# Reshaping a minibinder for an OsmC family peroxiredoxin

The target is an OsmC family peroxiredoxin from Mycetocola reblochoni.

Target sequence: MPVTSEATARWSGTLTGGDGEVALASTPGLTLPVTWASRSEGTGQTSTPEELLGAAHAACFSMAFAKVLGDEGTPPETIQATAAVTFSQGTGITGSHLLVSATVPGLTSERFAELAEQAKQNCPVSVALAGVTVTLEASLA

Starting minibinder: DEYERYRRLMLRFFRRHGVDLDDFLARNGLTEEQAVLAFRWVFRTGGRQSPRAFLRRMIRAAQVYQPANLRERLRALRQ

Structure prediction before any mutation:
Amino acid sequence: MPVTSEATARWSGTLTGGDGEVALASTPGLTLPVTWASRSEGTGQTSTPEELLGAAHAACFSMAFAKVLGDEGTPPETIQATAAVTFSQGTGITGSHLLVSATVPGLTSERFAELAEQAKQNCPVSVALAGVTVTLEASLA
Amino acid sequence: DEYERYRRLMLRFFRRHGVDLDDFLARNGLTEEQAVLAFRWVFRTGGRQSPRAFLRRMIRAAQVYQPANLRERLRALRQ
Repeated sequence: MPVTSEATARWSGTLTGGDGEVALASTPGLTLPVTWASRSEGTGQTSTPEELLGAAHAACFSMAFAKVLGDEGTPPETIQATAAVTFSQGTGITGSHLLVSATVPGLTSERFAELAEQAKQNCPVSVALAGVTVTLEASLA
Repeated sequence: DEYERYRRLMLRFFRRHGVDLDDFLARNGLTEEQAVLAFRWVFRTGGRQSPRAFLRRMIRAAQVYQPANLRERLRALRQ
């Protein structure tokens, strides 16, 4: 049986003059504002679809990486992942660029890099993003 | 050399937007090398964004550039 997670957006007004909110079913009472200006001009004053996608990608990568590290016998102490998702008006979502740091006792830098790349390729969100550029820069702390 | 290119771009950005480099480094506990590497990553993965958003992303990205792997990254860029 599949697991379903639900998010809702409400939008008011025109594209350029209006605004919206995003809510997650699991977290009642919390909303994230969204505007076209933040998406198209990078104002940083509200969230964007790309920021939400980046959150999903970073979370998915972290889980996939934790599994891969655990299977190696070197579980992580911490993983911090950031996904920068790029949007170009007229083209669409063009990329998701992962920047990752992890504390993994007992792991060599060479093996760390191999496992991080494996996690990037196996992460379900990376698989869903097969049509865009996905990159990874990972550092063993 | 690529490191110096991004260093100059970072300094131009800071001057254009009135950001004191020494104050930025001190307030965030960063070395100049960490800031240049963070600037490079944000710049290369950037798009249109406000200076405030850019700086926020720099601070987060700088957390990745730690002493353990910093030397190797810097050597690659300074060729």

Every structure and binding outcome here is a model's prediction, not a measurement.

## 1. R48K and Q63E

Problem: With the starting binder as the template, what do R48K in a loop and Q63E in helix 4 do?

Solution: This candidate is expected to be a stronger binder and becomes the template. Lys48 keeps arginine's packing against target Glu41 and adds a salt bridge. Glu63 hydrogen-bonds to target Gln80, which Gln63 only grazed. Either swap could be responsible.

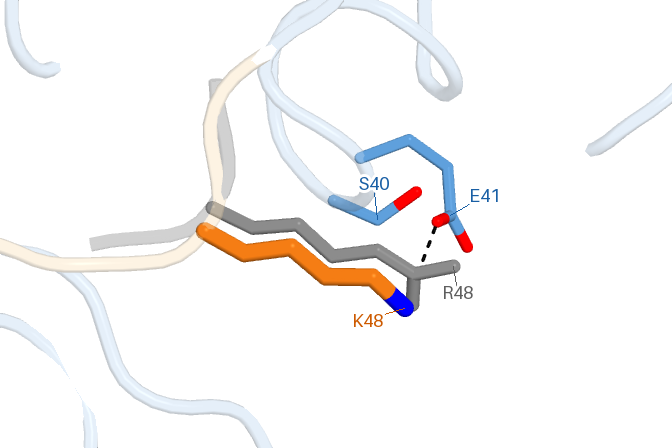
R48K beside target Ser40 and Glu41, with the old side chain gray, the new one orange and target residues blue. Only one of the repeated predictions is pictured each time, with dashes for its possible hydrogen bonds; some don't hold up in repeat predictions, and the text doesn't count them.

## 2. R60Q and Y65L

Problem: How does helix 4 take R60Q and Y65L?

Solution: Predicted binding is about the same, so the template stays. Position 60 remains peripheral, and Leu65 rests on target Leu99 without tyrosine's hydrogen bond to target Glu137. A new salt bridge from binder Arg40 to that glutamate may compensate.

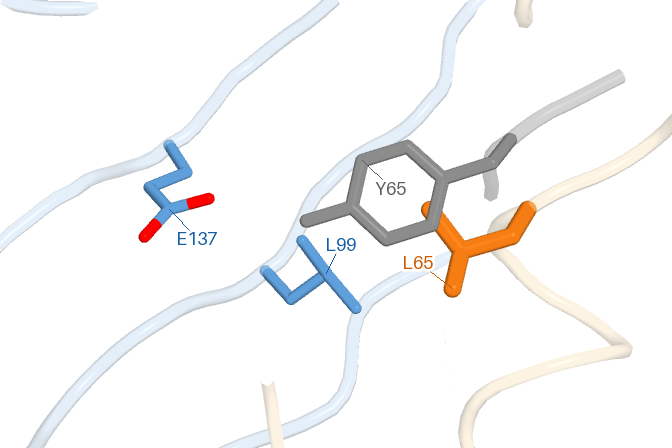
Y65L with target Leu99 and Glu137.

## 3. V64S and P67N

Problem: What comes of V64S in helix 4 and P67N in the following loop?

Solution: A stronger binder is expected, and both swaps carry forward. Ser64 keeps only Leu99 of valine's target partners, losing Val100 and Ser101, and Asn67 merely brushes the surface. However, binder Asn69 gains a backbone hydrogen bond with target Leu140, perhaps because removing proline frees the loop.

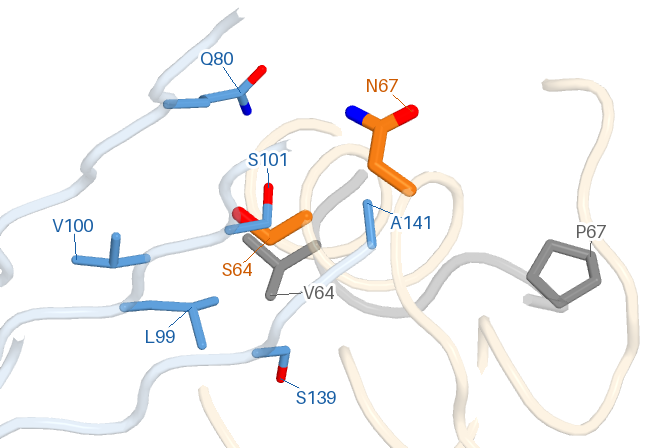
V64S and P67N near target Gln80, Leu99, Val100 and Ser101.

## 4. W41V and R56H

Problem: What if W41V in helix 3 accompanies R56H in helix 4?

Solution: The candidate is expected to be a far weaker binder, and no reliable complex emerges. In the template, Trp41 covers target Thr82, Ala84 and Leu99, while Arg56 hydrogen-bonds to the backbone of target Gly44. Valine probably cannot span that patch, though either swap may matter.

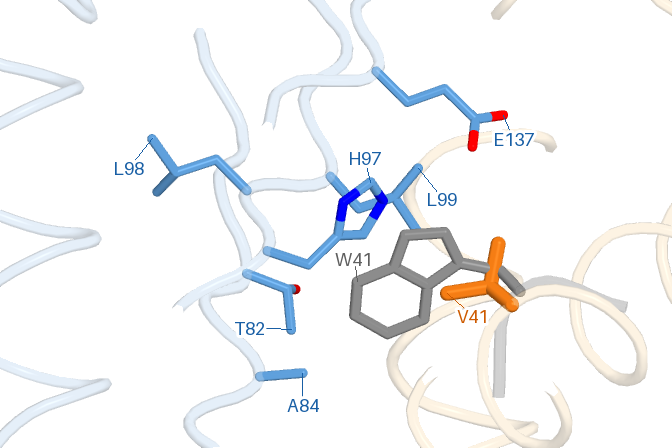
W41V with target Thr82, Ala84, His97 and Leu99.

## 5. R60H and Y65F

Problem: How do R60H and Y65F fare in helix 4?

Solution: The prediction is a far weaker binder. His60 settles against target Thr82, binder Trp41 leaves target Thr82 and Ala84, and binder Asn69 loses its backbone bond. Phe65 cannot hydrogen-bond to target Glu137, but neither could the tolerated Leu65, so the wider rearrangement seems a likelier cause.

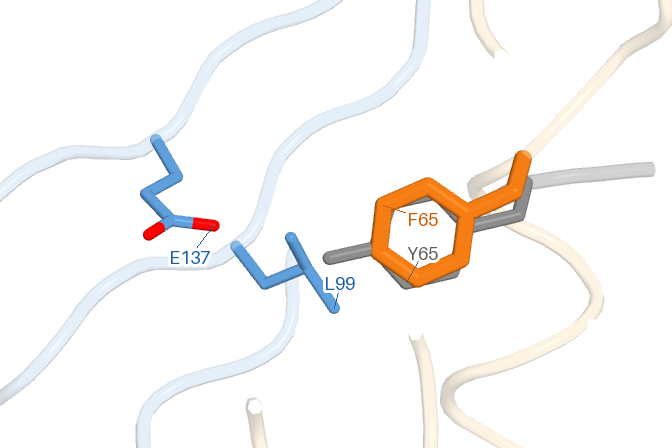
Y65F beside target Leu99 and Glu137.

## 6. K48R and R73Y

Problem: What follows from K48R in the loop and R73Y in helix 5?

Solution: This pair is expected to make a weaker binder. Arg48 and Tyr73 still touch target Glu41 and Glu137 respectively, but both salt bridges vanish, along with a bond to target Ser139. Tyrosine's hydrogen bond to Glu137 may be a poor substitute for paired charges.

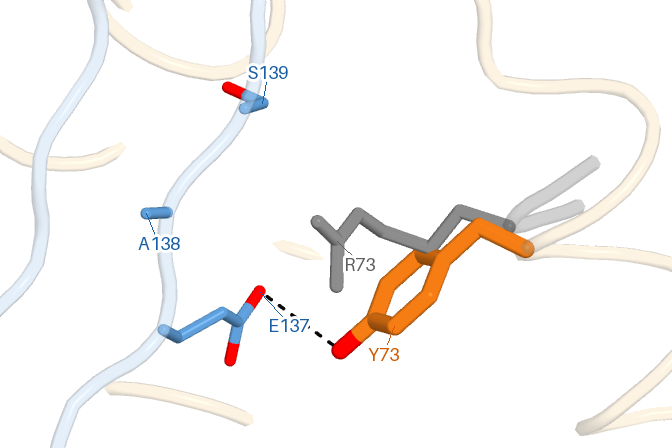
R73Y with target Glu137, Ala138 and Ser139.

## 7. R57P and Y65F

Problem: What happens when R57P joins Y65F in helix 4?

Solution: A far weaker binder is predicted, with no dependable placement on the target. Binder Arg57 only skimmed target Ala84, but proline lacks a backbone NH and may distort the helix. Y65F, which removes the hydroxyl bonded to target Glu137, could also contribute.

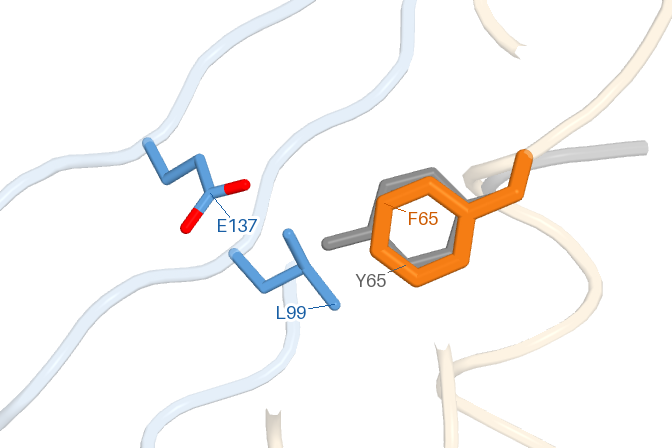
Y65F near target Leu99 and Glu137.

## 8. Q49M and N69F

Problem: How do the loop swaps Q49M and N69F turn out?

Solution: They are expected to give a far weaker binder, whose docking is uncertain. Binder Gln49 made little contact, whereas Asn69 paired backbones with target Leu140. Phenylalanine may disfavor that loop shape, but there are no trustworthy new contacts to check.

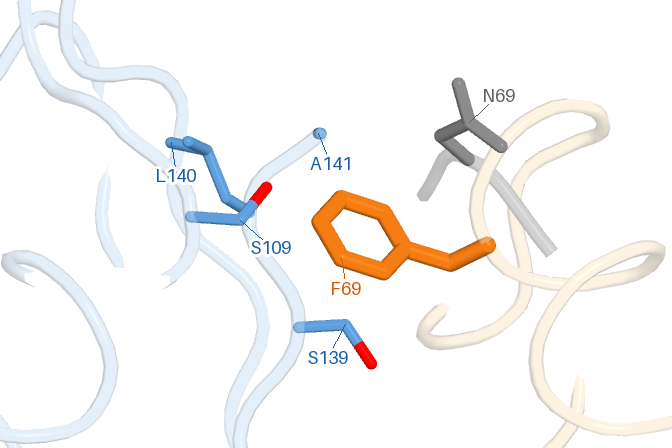
N69F near target Ser139, Leu140 and Ala141.

## 9. S64V, N69D and L74V

Problem: What about S64V in helix 4, N69D in the loop and L74V in helix 5?

Solution: The candidate is expected to be a stronger binder and is the new template. Val64 again packs across target Leu99, Val100 and Ser101, adding a backbone hydrogen bond to the serine. Binder Asn67 now bonds to target Ser101 and Thr103, although binder Glu63 releases target Gln80. Asp69 keeps the backbone pairing, and Val74 has no lasting contact. Valine at 64 plausibly seats the loop, but its effect is not isolated.

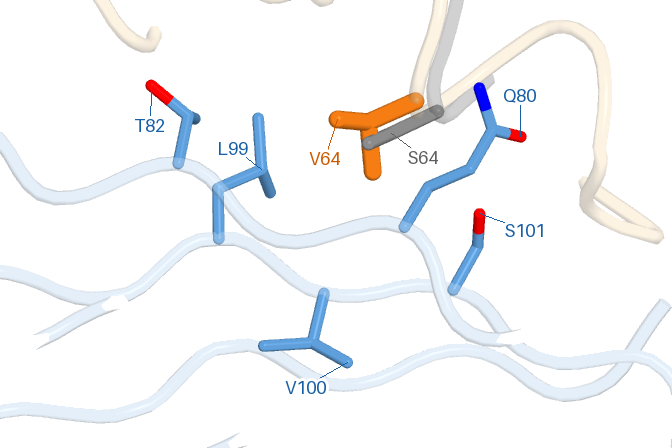
S64V against target Leu99, Val100 and Ser101.

## 10. R40Y and S50H

Problem: Where do R40Y in helix 3 and S50H in the next loop lead?

Solution: The result is expected to be a far weaker binder. Tyr40 gives up a marginal contact with target Glu137. His50 keeps the backbone bond to target Gly42 but loses serine's bond to the target Thr43 backbone, and binder Asn67 loses its hydrogen bonds. A small hydroxyl may suit this target loop better than a ring.

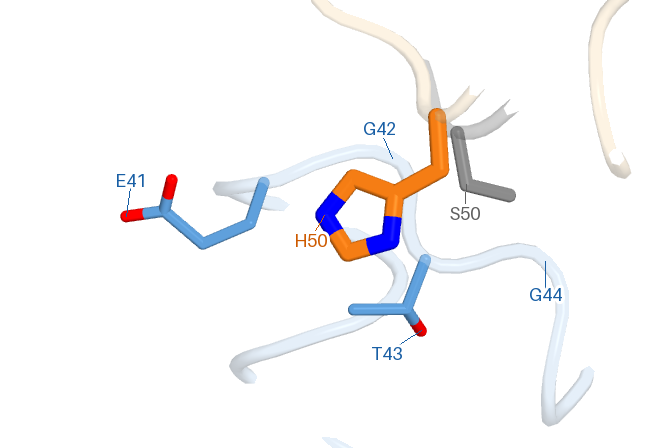
S50H beside target Glu41, Gly42, Thr43 and Gly44.

## 11. S50Q and N67Q

Problem: What do longer loop side chains, S50Q and N67Q, change?

Solution: A weaker binder is expected. Gln50 also forfeits the bond to target Thr43, and Gln67 loses asparagine's bonds to target Ser101 and Thr103. Both remain polar, which suggests that length matters.

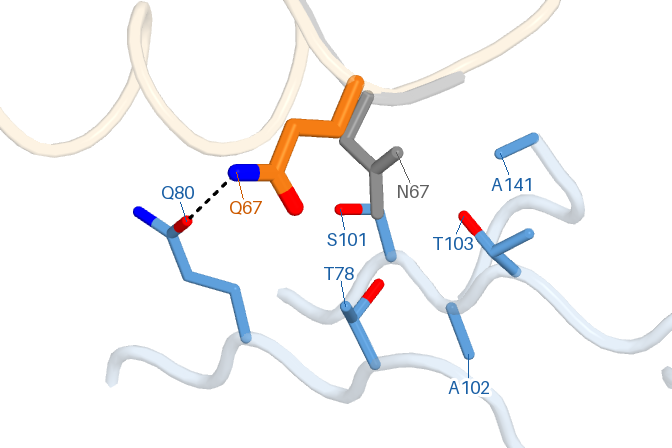
N67Q with target Gln80, Ser101 and Thr103.

## 12. T45M and D69L

Problem: How does the template respond to T45M in helix 3 and D69L in the loop?

Solution: It is predicted to become a far weaker binder. Met45 reaches beyond target His97 to Ala84 and Thr86, while Leu69 trades the backbone bond with target Leu140 for packing on Glu137. The binder shifts, gaining bonds near target Ser139 but losing those to Thr43 and Gly44. The added hydrophobic contact apparently does not make up for this.

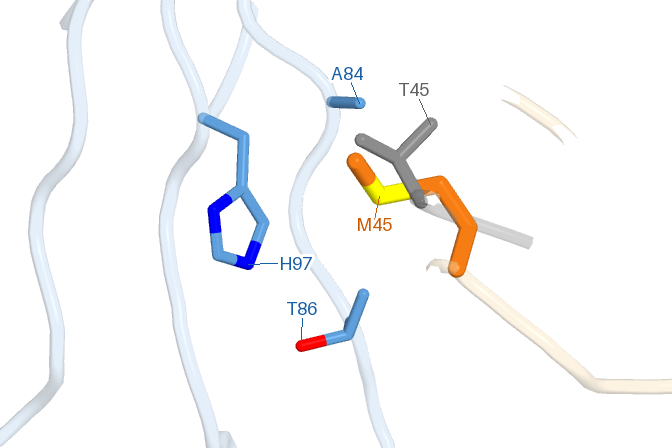
T45M with target Ala84, Thr86 and His97.

## 13. Q49S and R73F

Problem: What is the effect of Q49S in the loop with R73F in helix 5?

Solution: This candidate is expected to be a far weaker binder. Ser49 loosens contact with target Gly42. Phe73 still lies against target Glu137, but without the salt bridge or the hydrogen bonds to target Ala138 and Ser139. As with tyrosine, a ring seems unable to replace arginine's charged tip.

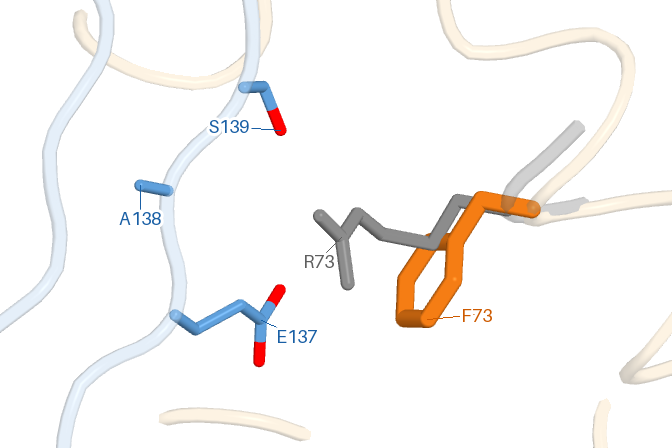
R73F beside target Glu137, Ala138 and Ser139.

## 14. R12E and L30F

Problem: What do R12E in helix 1 and L30F in a loop bring?

Solution: A stronger binder is predicted, and it takes over as the template. Neither position steadily touches the target, before or after. Binder Glu63 gains a backbone hydrogen bond to target Gln80, and binder Val64 reaches target Thr82. The effect may be indirect; the contacts do not show how it arises.

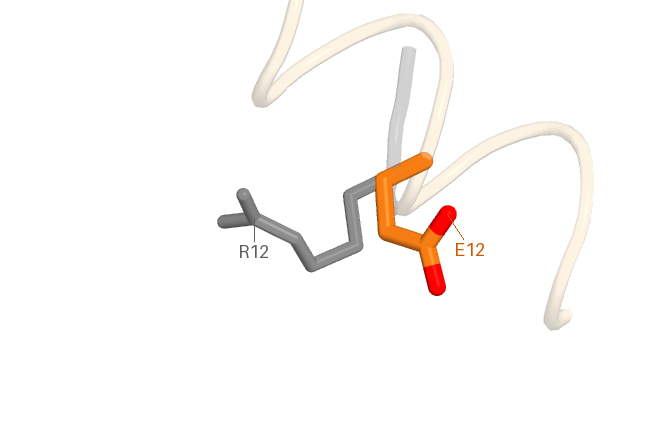
R12E, with no target residue close enough to draw.

## 15. Q49H and D69Y

Problem: How do the loops handle Q49H and D69Y?

Solution: The expectation is a far weaker binder. Position 49 stays peripheral. Tyr69 contacts target Glu137 and Ser139 but abandons the backbone bond with Leu140, and binder Ser50, Arg56 and Glu63 each lose a contact. Like phenylalanine and leucine, tyrosine may be too bulky here.

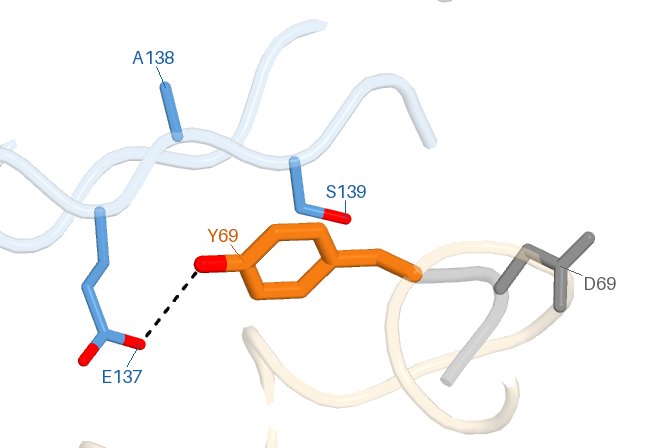
D69Y near target Glu137, Ala138 and Ser139, with the old binder laid onto the new pose.

## 16. K48M and V64A

Problem: What results from K48M in the loop and V64A in helix 4?

Solution: Together they are expected to yield a far weaker binder. Met48 leans on target Glu41 much as lysine does in this template, though without the charge. Ala64 loses packing on target Thr82, Val100 and Ser101, and binder Glu63 and Asn67 shed bonds. As with serine, the side chain is probably too small.

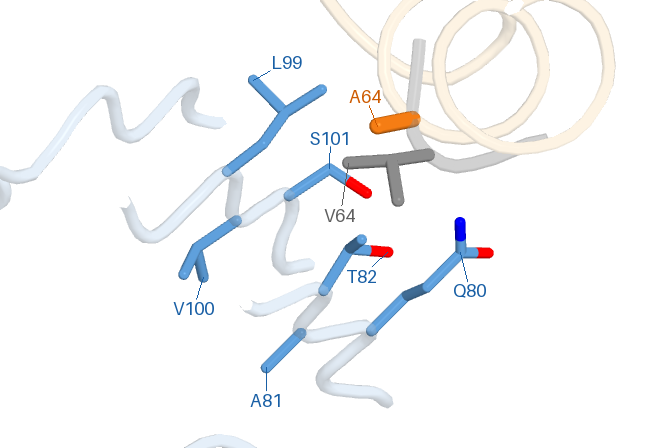
V64A against target Thr82, Leu99, Val100 and Ser101.

## 17. A61P, N67H and R73Y

Problem: How do A61P in helix 4, N67H in the loop and R73Y in helix 5 combine?

Solution: A far weaker binder is expected, with no credible bound arrangement. Proline may disrupt the helix near target Leu99, histidine may break asparagine's bonds to target Thr78, Ser101 and Thr103, and tyrosine removes the charge facing target Glu137. Their shares cannot be separated.

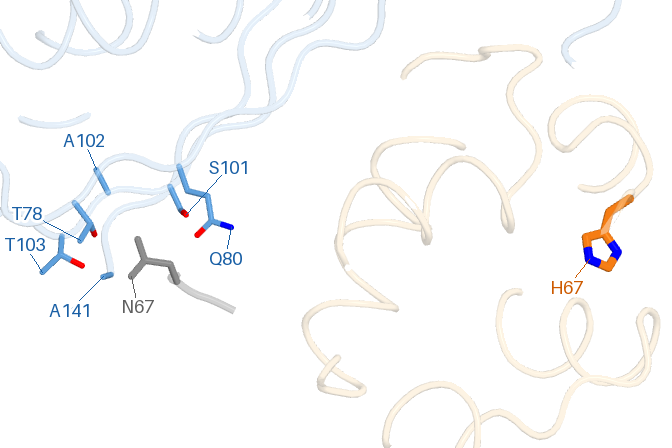
N67H near target Thr78, Ser101 and Thr103, with the candidate laid onto the template's pose.

## 18. T45S and N67Q

Problem: What if T45S in helix 3 is paired with N67Q in the loop?

Solution: The candidate is expected to be a weaker binder. Lacking threonine's methyl group, Ser45 loses packing on target Ala84 and His97. Gln67 again misses asparagine's hydrogen bonds, perhaps because its extra carbon misplaces the amide.

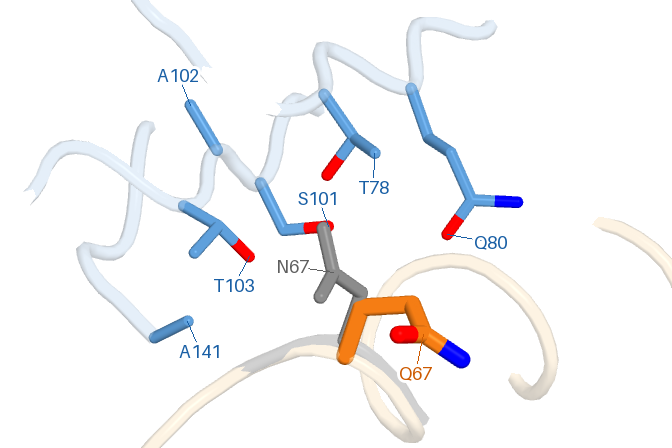
N67Q beside target Thr78, Ser101 and Thr103.

## What this target wants

The best design is candidate 14, expected to be a far stronger binder than the start, with a confidently modelled interface. It carries R12E, L30F, R48K, Q63E, P67N, N69D and L74V.

Final sequence: DEYERYRRLMLEFFRRHGVDLDDFLARNGFTEEQAVLAFRWVFRTGGKQSPRAFLRRMIRAAEVYQNADLRERVRALRQ

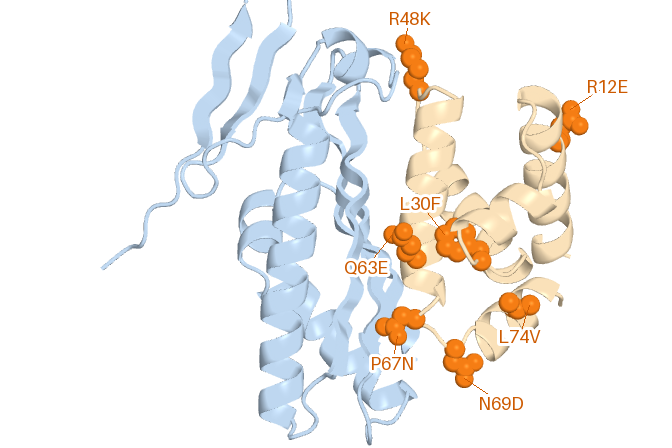
The final complex, with the target pale blue, the binder pale orange and side chains that differ from the start as orange spheres.

Because swaps came in groups, preferences at single positions are inferences. The predictions favor a broad ring at binder position 41 and branched side chains at 45 and 64: Trp41, Thr45 and Val64 cover the target's strands around Thr82, Ala84, His97 and Leu99. Binder Tyr65 adds packing and a hydrogen bond, though leucine is tolerated in one pairing.

Around that patch, they favor short polar binder residues: Ser50 against target Gly42 and Thr43, Asn67 against target Thr78, Ser101 and Thr103, and aspartate or asparagine at 69 pairing backbones with target Leu140. Binder Arg73 and Lys48 offer positive charge to target Glu137 and Glu41, while binder Arg56 and Glu63 hydrogen-bond to target Gly44 and Gln80.

The predictions disfavor shrinking binder positions 41, 45 or 64, enlarging 50, 67 or 69, replacing Arg73 with an aromatic residue, and putting proline into helix 4.